The surface that this binder covers lies on a PIN domain-containing protein from Alphaproteobacteria. It is built from helices and neighbouring loops, and it mixes aromatic and aliphatic side chains with several aspartates and an arginine. The binder is an antibody Fv, made of a heavy and a light variable domain.

The target sequence, which may be one domain of the full protein: MIGLDTNLLVRYILDDDPHWSPIVTRFLDDNLSPERPGYINPVTLAELVWVLRRQPGYDRARLADVIDGLLVSDSLILGEADAVARALSGFRAGTAGFADHLIAELNQAAGAVRTVTLDRAAAKNPPFVPLSQEA

The starting design: VH: QVQLVQSGAEVKKPGASVKVSCKASGYIFNLYDIHWVRQAPGQGLEWMGRIIPVSGDAKYAPRLQDRVTMTRDTSTSTVYMELSSLRSEDTAVYYCARMGISQSSRDYWGQGTTVTVSS VL: DVVMTQSPLSLPVTLGQPASISCKSSQSLVNSDGRTALNWFQQRPGQSPRRLIYEASNRDSGVPDRFSGSGSGTDFTLKISRVEAEDVGVYYCMQYLDDIYTFGQGTRLEIK

All structures here are predicted, and every effect on binding is a computed assessment of the modelled interface rather than a measurement. Binder residues carry the prefix H: or L: for the heavy or light chain, and target residues carry none. Numbering runs sequentially along each chain and follows no antibody scheme.

In the starting model, the first heavy loop lies against Tyr12, Ile13, Leu70 and Leu76. The second meets the helical stretch from Arg62 to Gly69, and the third reaches Asp15 and the loop around Tyr58. The light chain touches Pro18 and Pro56. Each candidate makes one swap in the incumbent, the best design so far, and is judged against it.

H:Gly26→His, in the first heavy loop, ranks higher than the starting design. Glycine only grazes Thr25 and Asp29, whereas histidine rests against Asp29 and forms a hydrogen bond with it. This new polar contact plausibly explains the gain, which comes even though H:Tyr32 loses its hydrogen bond to the Ile13 backbone. The candidate becomes the incumbent.

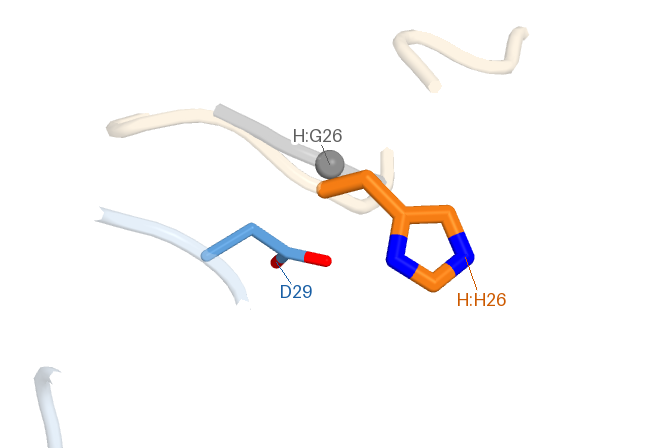
H:Gly26→His beside Asp29, with the old side chain in gray, the new one in orange and the target in blue. Dashes in these pictures mark polar contacts in a single prediction; the text counts only contacts that most of the models share.

With H:Arg98→Asn, in the third heavy loop, the design is predicted to bind far more weakly. The arginine forms a salt bridge with Asp15, and the asparagine variant cannot be placed on the target with confidence. A short, neutral amide is presumably a poor substitute for a long, positive side chain facing a carboxylate.

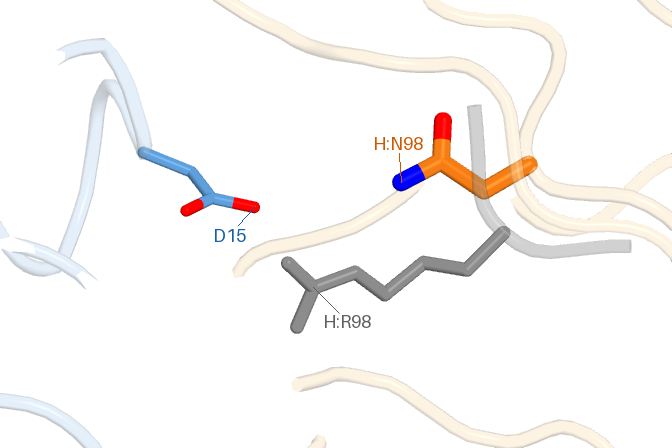
H:Arg98→Asn, shown with Asp15.

The candidate carrying H:Val54→Arg, in the second heavy loop, ranks far lower. Valine sits against Asp65, Asp68 and Gly69. Arginine makes a salt bridge with Asp68 and reaches Val72, but gives up Asp65 and Gly69. A close fit to the helix, where glycine leaves room for a compact neighbour, seems to be worth more than the added charge pair.

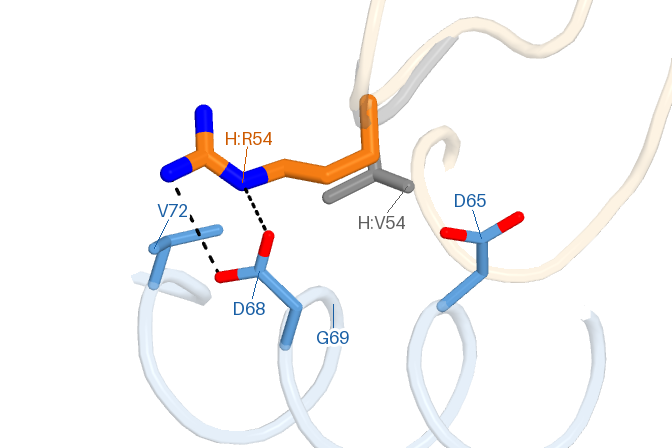
H:Val54→Arg with Asp65, Asp68, Gly69 and Val72.

When H:Ile52→Glu is made in the same loop, the modelled interface deteriorates sharply. Isoleucine lies against Arg62. Glutamate turns that contact into a salt bridge, but also brings its negative charge close to Asp65. Repulsion and the loss of nonpolar contact probably outweigh the attraction.

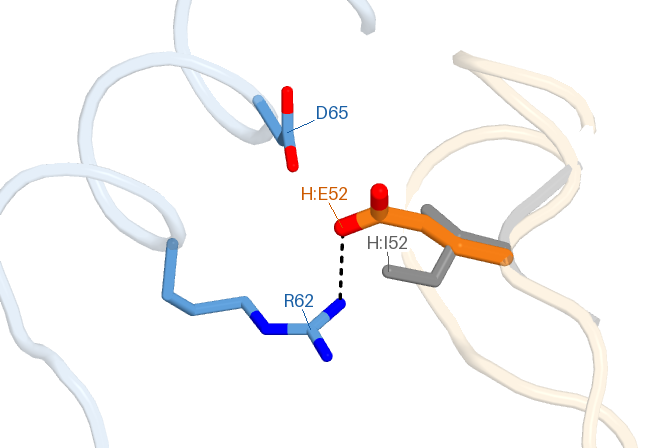
H:Ile52→Glu with Arg62 and Asp65.

Back in the first heavy loop, H:Tyr32→Arg is expected to give a much weaker binder. The tyrosine contacts Tyr12 and Ile13 and hydrogen-bonds to the Tyr12 backbone. Arginine keeps the interactions with Tyr12 and adds a hydrogen bond to Thr25, but the Ile13 contact disappears and the binder sits differently on the target. This suggests that the aromatic ring helps to seat the loop.

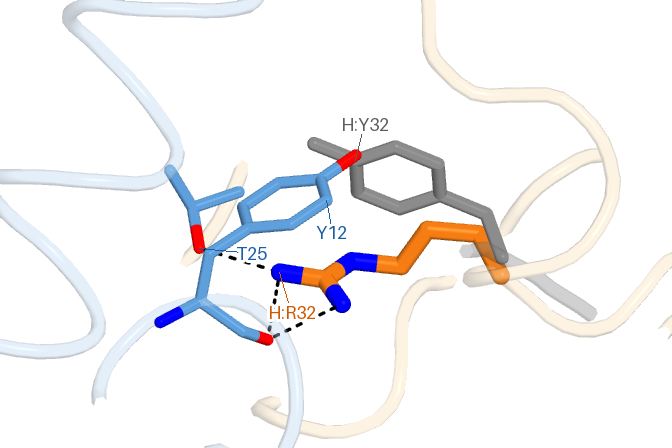
H:Tyr32→Arg with Tyr12 and Thr25, the old binder superposed on the new pose.

The swap H:Ile52→Lys ranks lower than the incumbent. Lysine forms a salt bridge with Asp65, but stands near the like charge of Arg62, while a similar close approach between H:Arg50 and Arg62 goes away. The situation mirrors that of glutamate: with opposite charges side by side on the target, either charge on the binder meets both a partner and a repulsive neighbour. Neutral isoleucine appears to avoid the conflict.

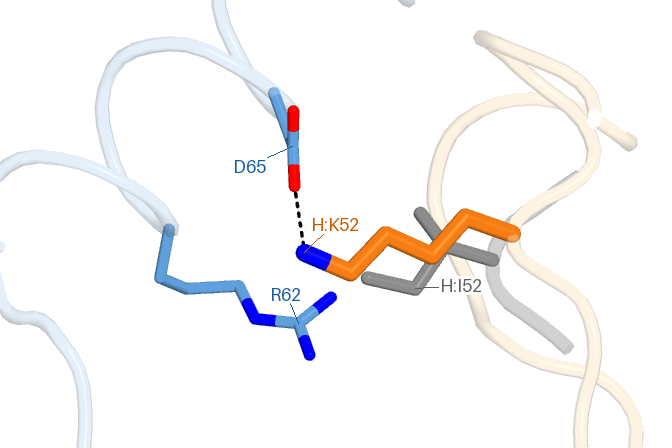
H:Ile52→Lys, shown with Arg62 and Asp65.

H:Tyr108→His, in the third heavy loop, is predicted to bind more weakly. Both side chains hydrogen-bond to Asp15, but only tyrosine also lies closely against it. The larger ring probably contributes through that surface contact, so preserving the hydrogen bond alone is not enough.

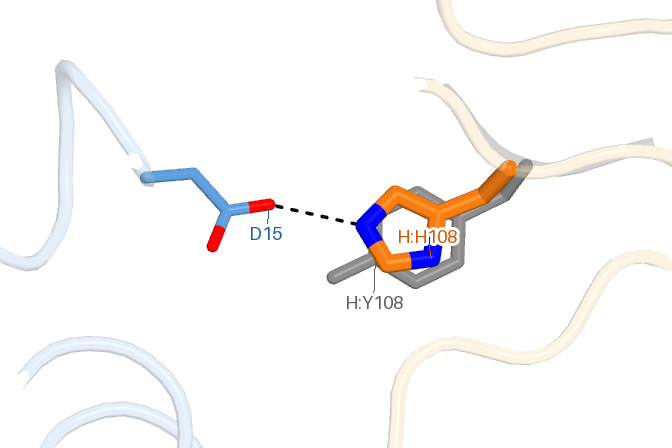
H:Tyr108→His beside Asp15.

The candidate with H:Arg98→Leu ranks much lower. Leucine cannot make the salt bridge to Asp15, and the prediction yields no reliable arrangement of the complex. Since a polar and a nonpolar replacement fare alike, the likeliest common cause is the loss of a positive charge within reach of Asp15.

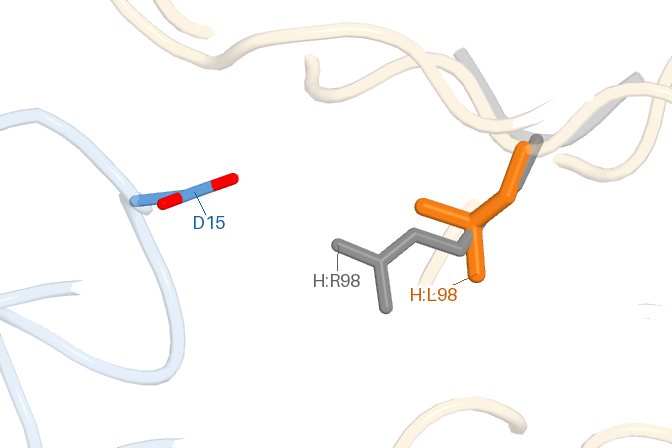
H:Arg98→Leu, shown with Asp15.

With H:Val54→Tyr, the design is expected to be a far weaker binder. No trustworthy binding geometry emerges, so there are no new contacts to compare with those of valine. A reasonable inference is that the ring is too large for the space beside Asp65, Asp68 and Gly69.

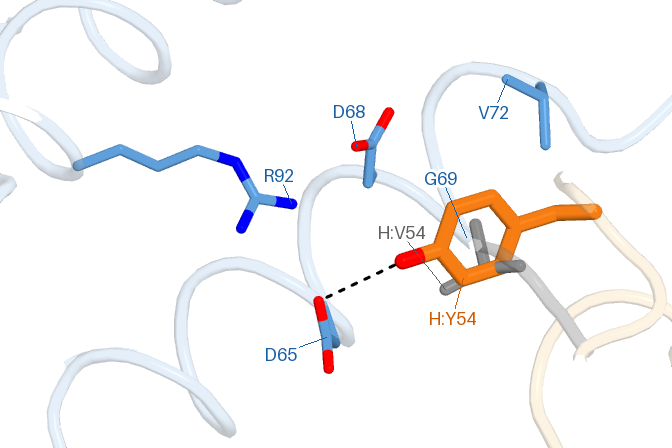
H:Val54→Tyr with Asp65, Asp68, Gly69, Val72 and Arg92.

After H:Ile28→Tyr, in the first heavy loop, the modelled interface deteriorates. Tyrosine retains the main-chain hydrogen bond to Tyr12 and the contacts with Tyr12 and Leu76. It even adds a hydrogen bond to Ser75, while H:Tyr32 regains its bond to the Ile13 backbone. The contacts do not explain the decline, and isoleucine stays.

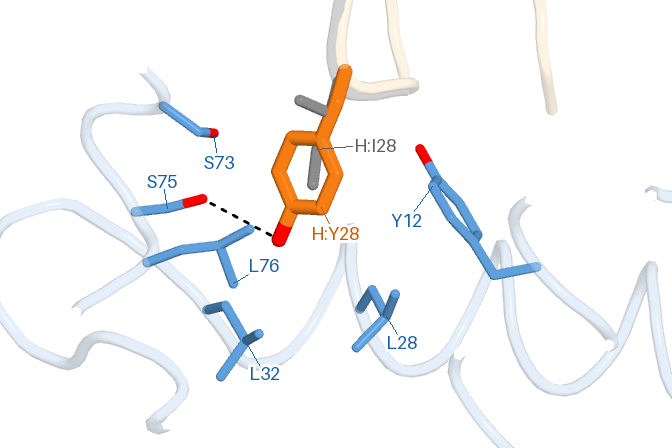
H:Ile28→Tyr among target residues including Tyr12, Ser73, Ser75 and Leu76.

H:Val54→Leu is predicted to bind much more weakly. Leucine still touches Asp65 and Asp68 but loses Gly69. The disturbance extends to the first heavy loop, where H:Ile28 leaves Leu76 and H:Leu31 trades Tyr12 and Leu70 for Val66. Arginine, tyrosine and leucine differ in chemistry but are all larger than valine, which points to a size limit that even one extra carbon exceeds.

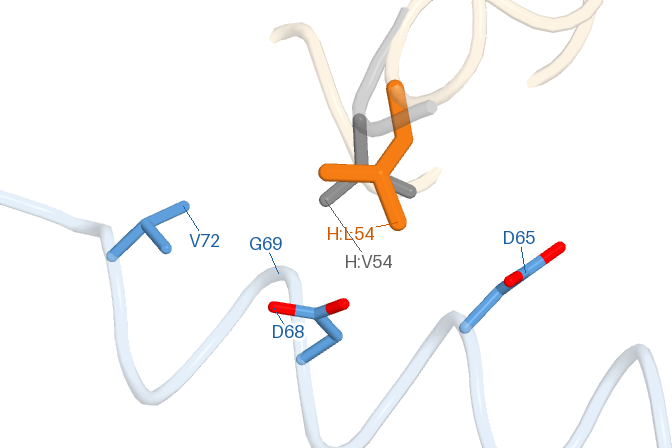
H:Val54→Leu with Asp65, Asp68, Gly69 and Val72.

The swap H:His26→Ala ranks lower. Alanine remains in contact with Asp29, but its methyl group cannot supply the hydrogen bond that histidine makes. This supports the idea that the polar interaction underlies the advantage of histidine, although its greater size may also help.

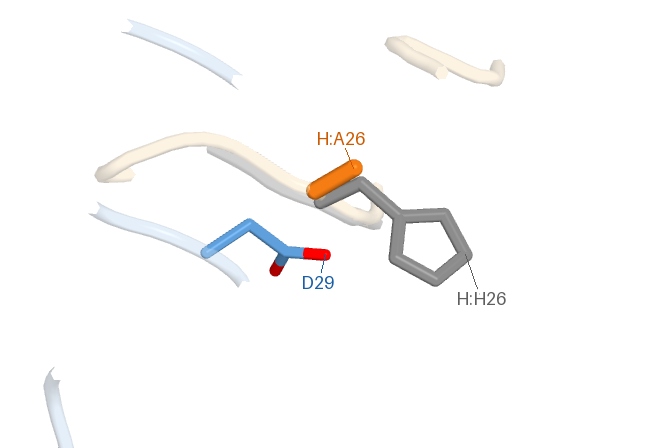
H:His26→Ala beside Asp29.

With H:Tyr32→Phe, the modelled interface improves. Removing the hydroxyl removes the hydrogen bond to the Tyr12 backbone, while the ring stays against Tyr12 and Ile13. Arginine at this position keeps that bond without the ring and ranks far lower, so the ring appears to be the part that matters. The hydroxyl may cost more to strip of water than its bond repays. This candidate, which retains H:His26, becomes the incumbent.

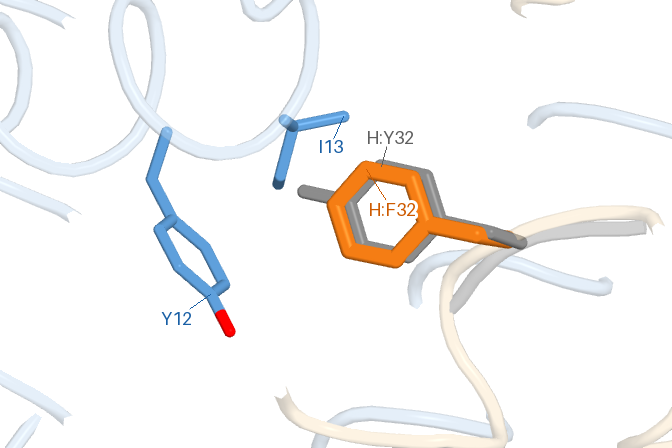
H:Tyr32→Phe with Tyr12 and Ile13.

H:Ser102→Asn, in the third heavy loop, ranks about level with the new incumbent. Serine just brushes Pro56 and Tyr58, and asparagine instead hydrogen-bonds to Gln55. That bond may merely replace ones that both residues could make with water. The swap is not carried forward.

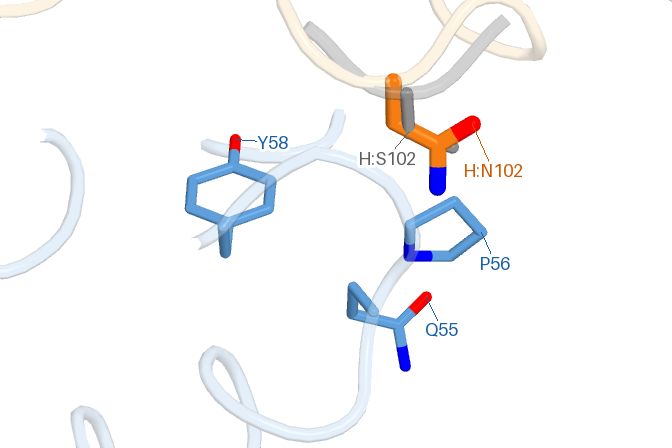
H:Ser102→Asn with Gln55, Pro56 and Tyr58.

The best design overall combines H:Gly26→His and H:Tyr32→Phe. It ranks far higher than the starting design, and its interface is predicted with confidence.

Its sequence: VH: QVQLVQSGAEVKKPGASVKVSCKASHYIFNLFDIHWVRQAPGQGLEWMGRIIPVSGDAKYAPRLQDRVTMTRDTSTSTVYMELSSLRSEDTAVYYCARMGISQSSRDYWGQGTTVTVSS VL: DVVMTQSPLSLPVTLGQPASISCKSSQSLVNSDGRTALNWFQQRPGQSPRRLIYEASNRDSGVPDRFSGSGSGTDFTLKISRVEAEDVGVYYCMQYLDDIYTFGQGTRLEIK

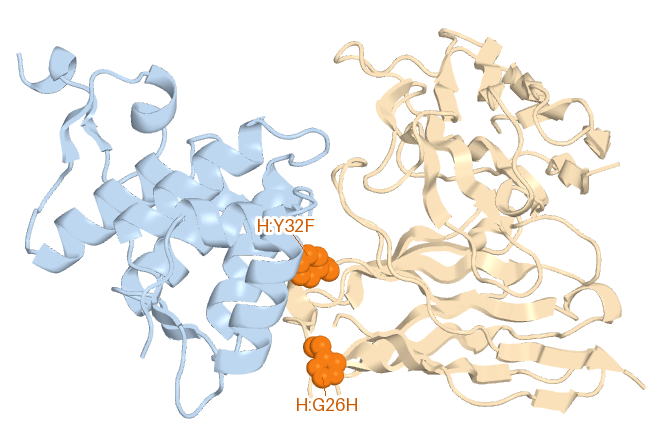
The whole final complex, with the target in pale blue, the binder in pale orange and the side chains that differ from the start as orange spheres.

The predictions favor a binder whose first heavy loop covers the patch around Tyr12 with nonpolar side chains, namely H:Ile28, H:Leu31 and the plain aromatic ring of H:Phe32, while H:His26 offers a hydrogen bond to Asp29. At Asp15 they favor the positive charge of H:Arg98, supported by the ring and hydrogen bond of H:Tyr108. Along the helix from Arg62 to Gly69 they favor an uncharged H:Ile52 and a side chain as compact as H:Val54. The salt bridge from H:Asp33 to Arg62 and the contacts of H:Ile101, L:Arg35 and L:Ser61 also belong to the modelled interface, though these positions, like H:Leu31, are untested.

The changes to avoid, by the same predictions, are removing the charge of H:Arg98, enlarging H:Val54, putting either charge in place of H:Ile52 and giving up the ring of H:Phe32. Tyrosine in place of H:Ile28, histidine in place of H:Tyr108 and alanine in place of H:His26 are also disfavored, though less severely. On this surface, an added salt bridge or hydrogen bond is not expected to make up for the loss of a close nonpolar fit.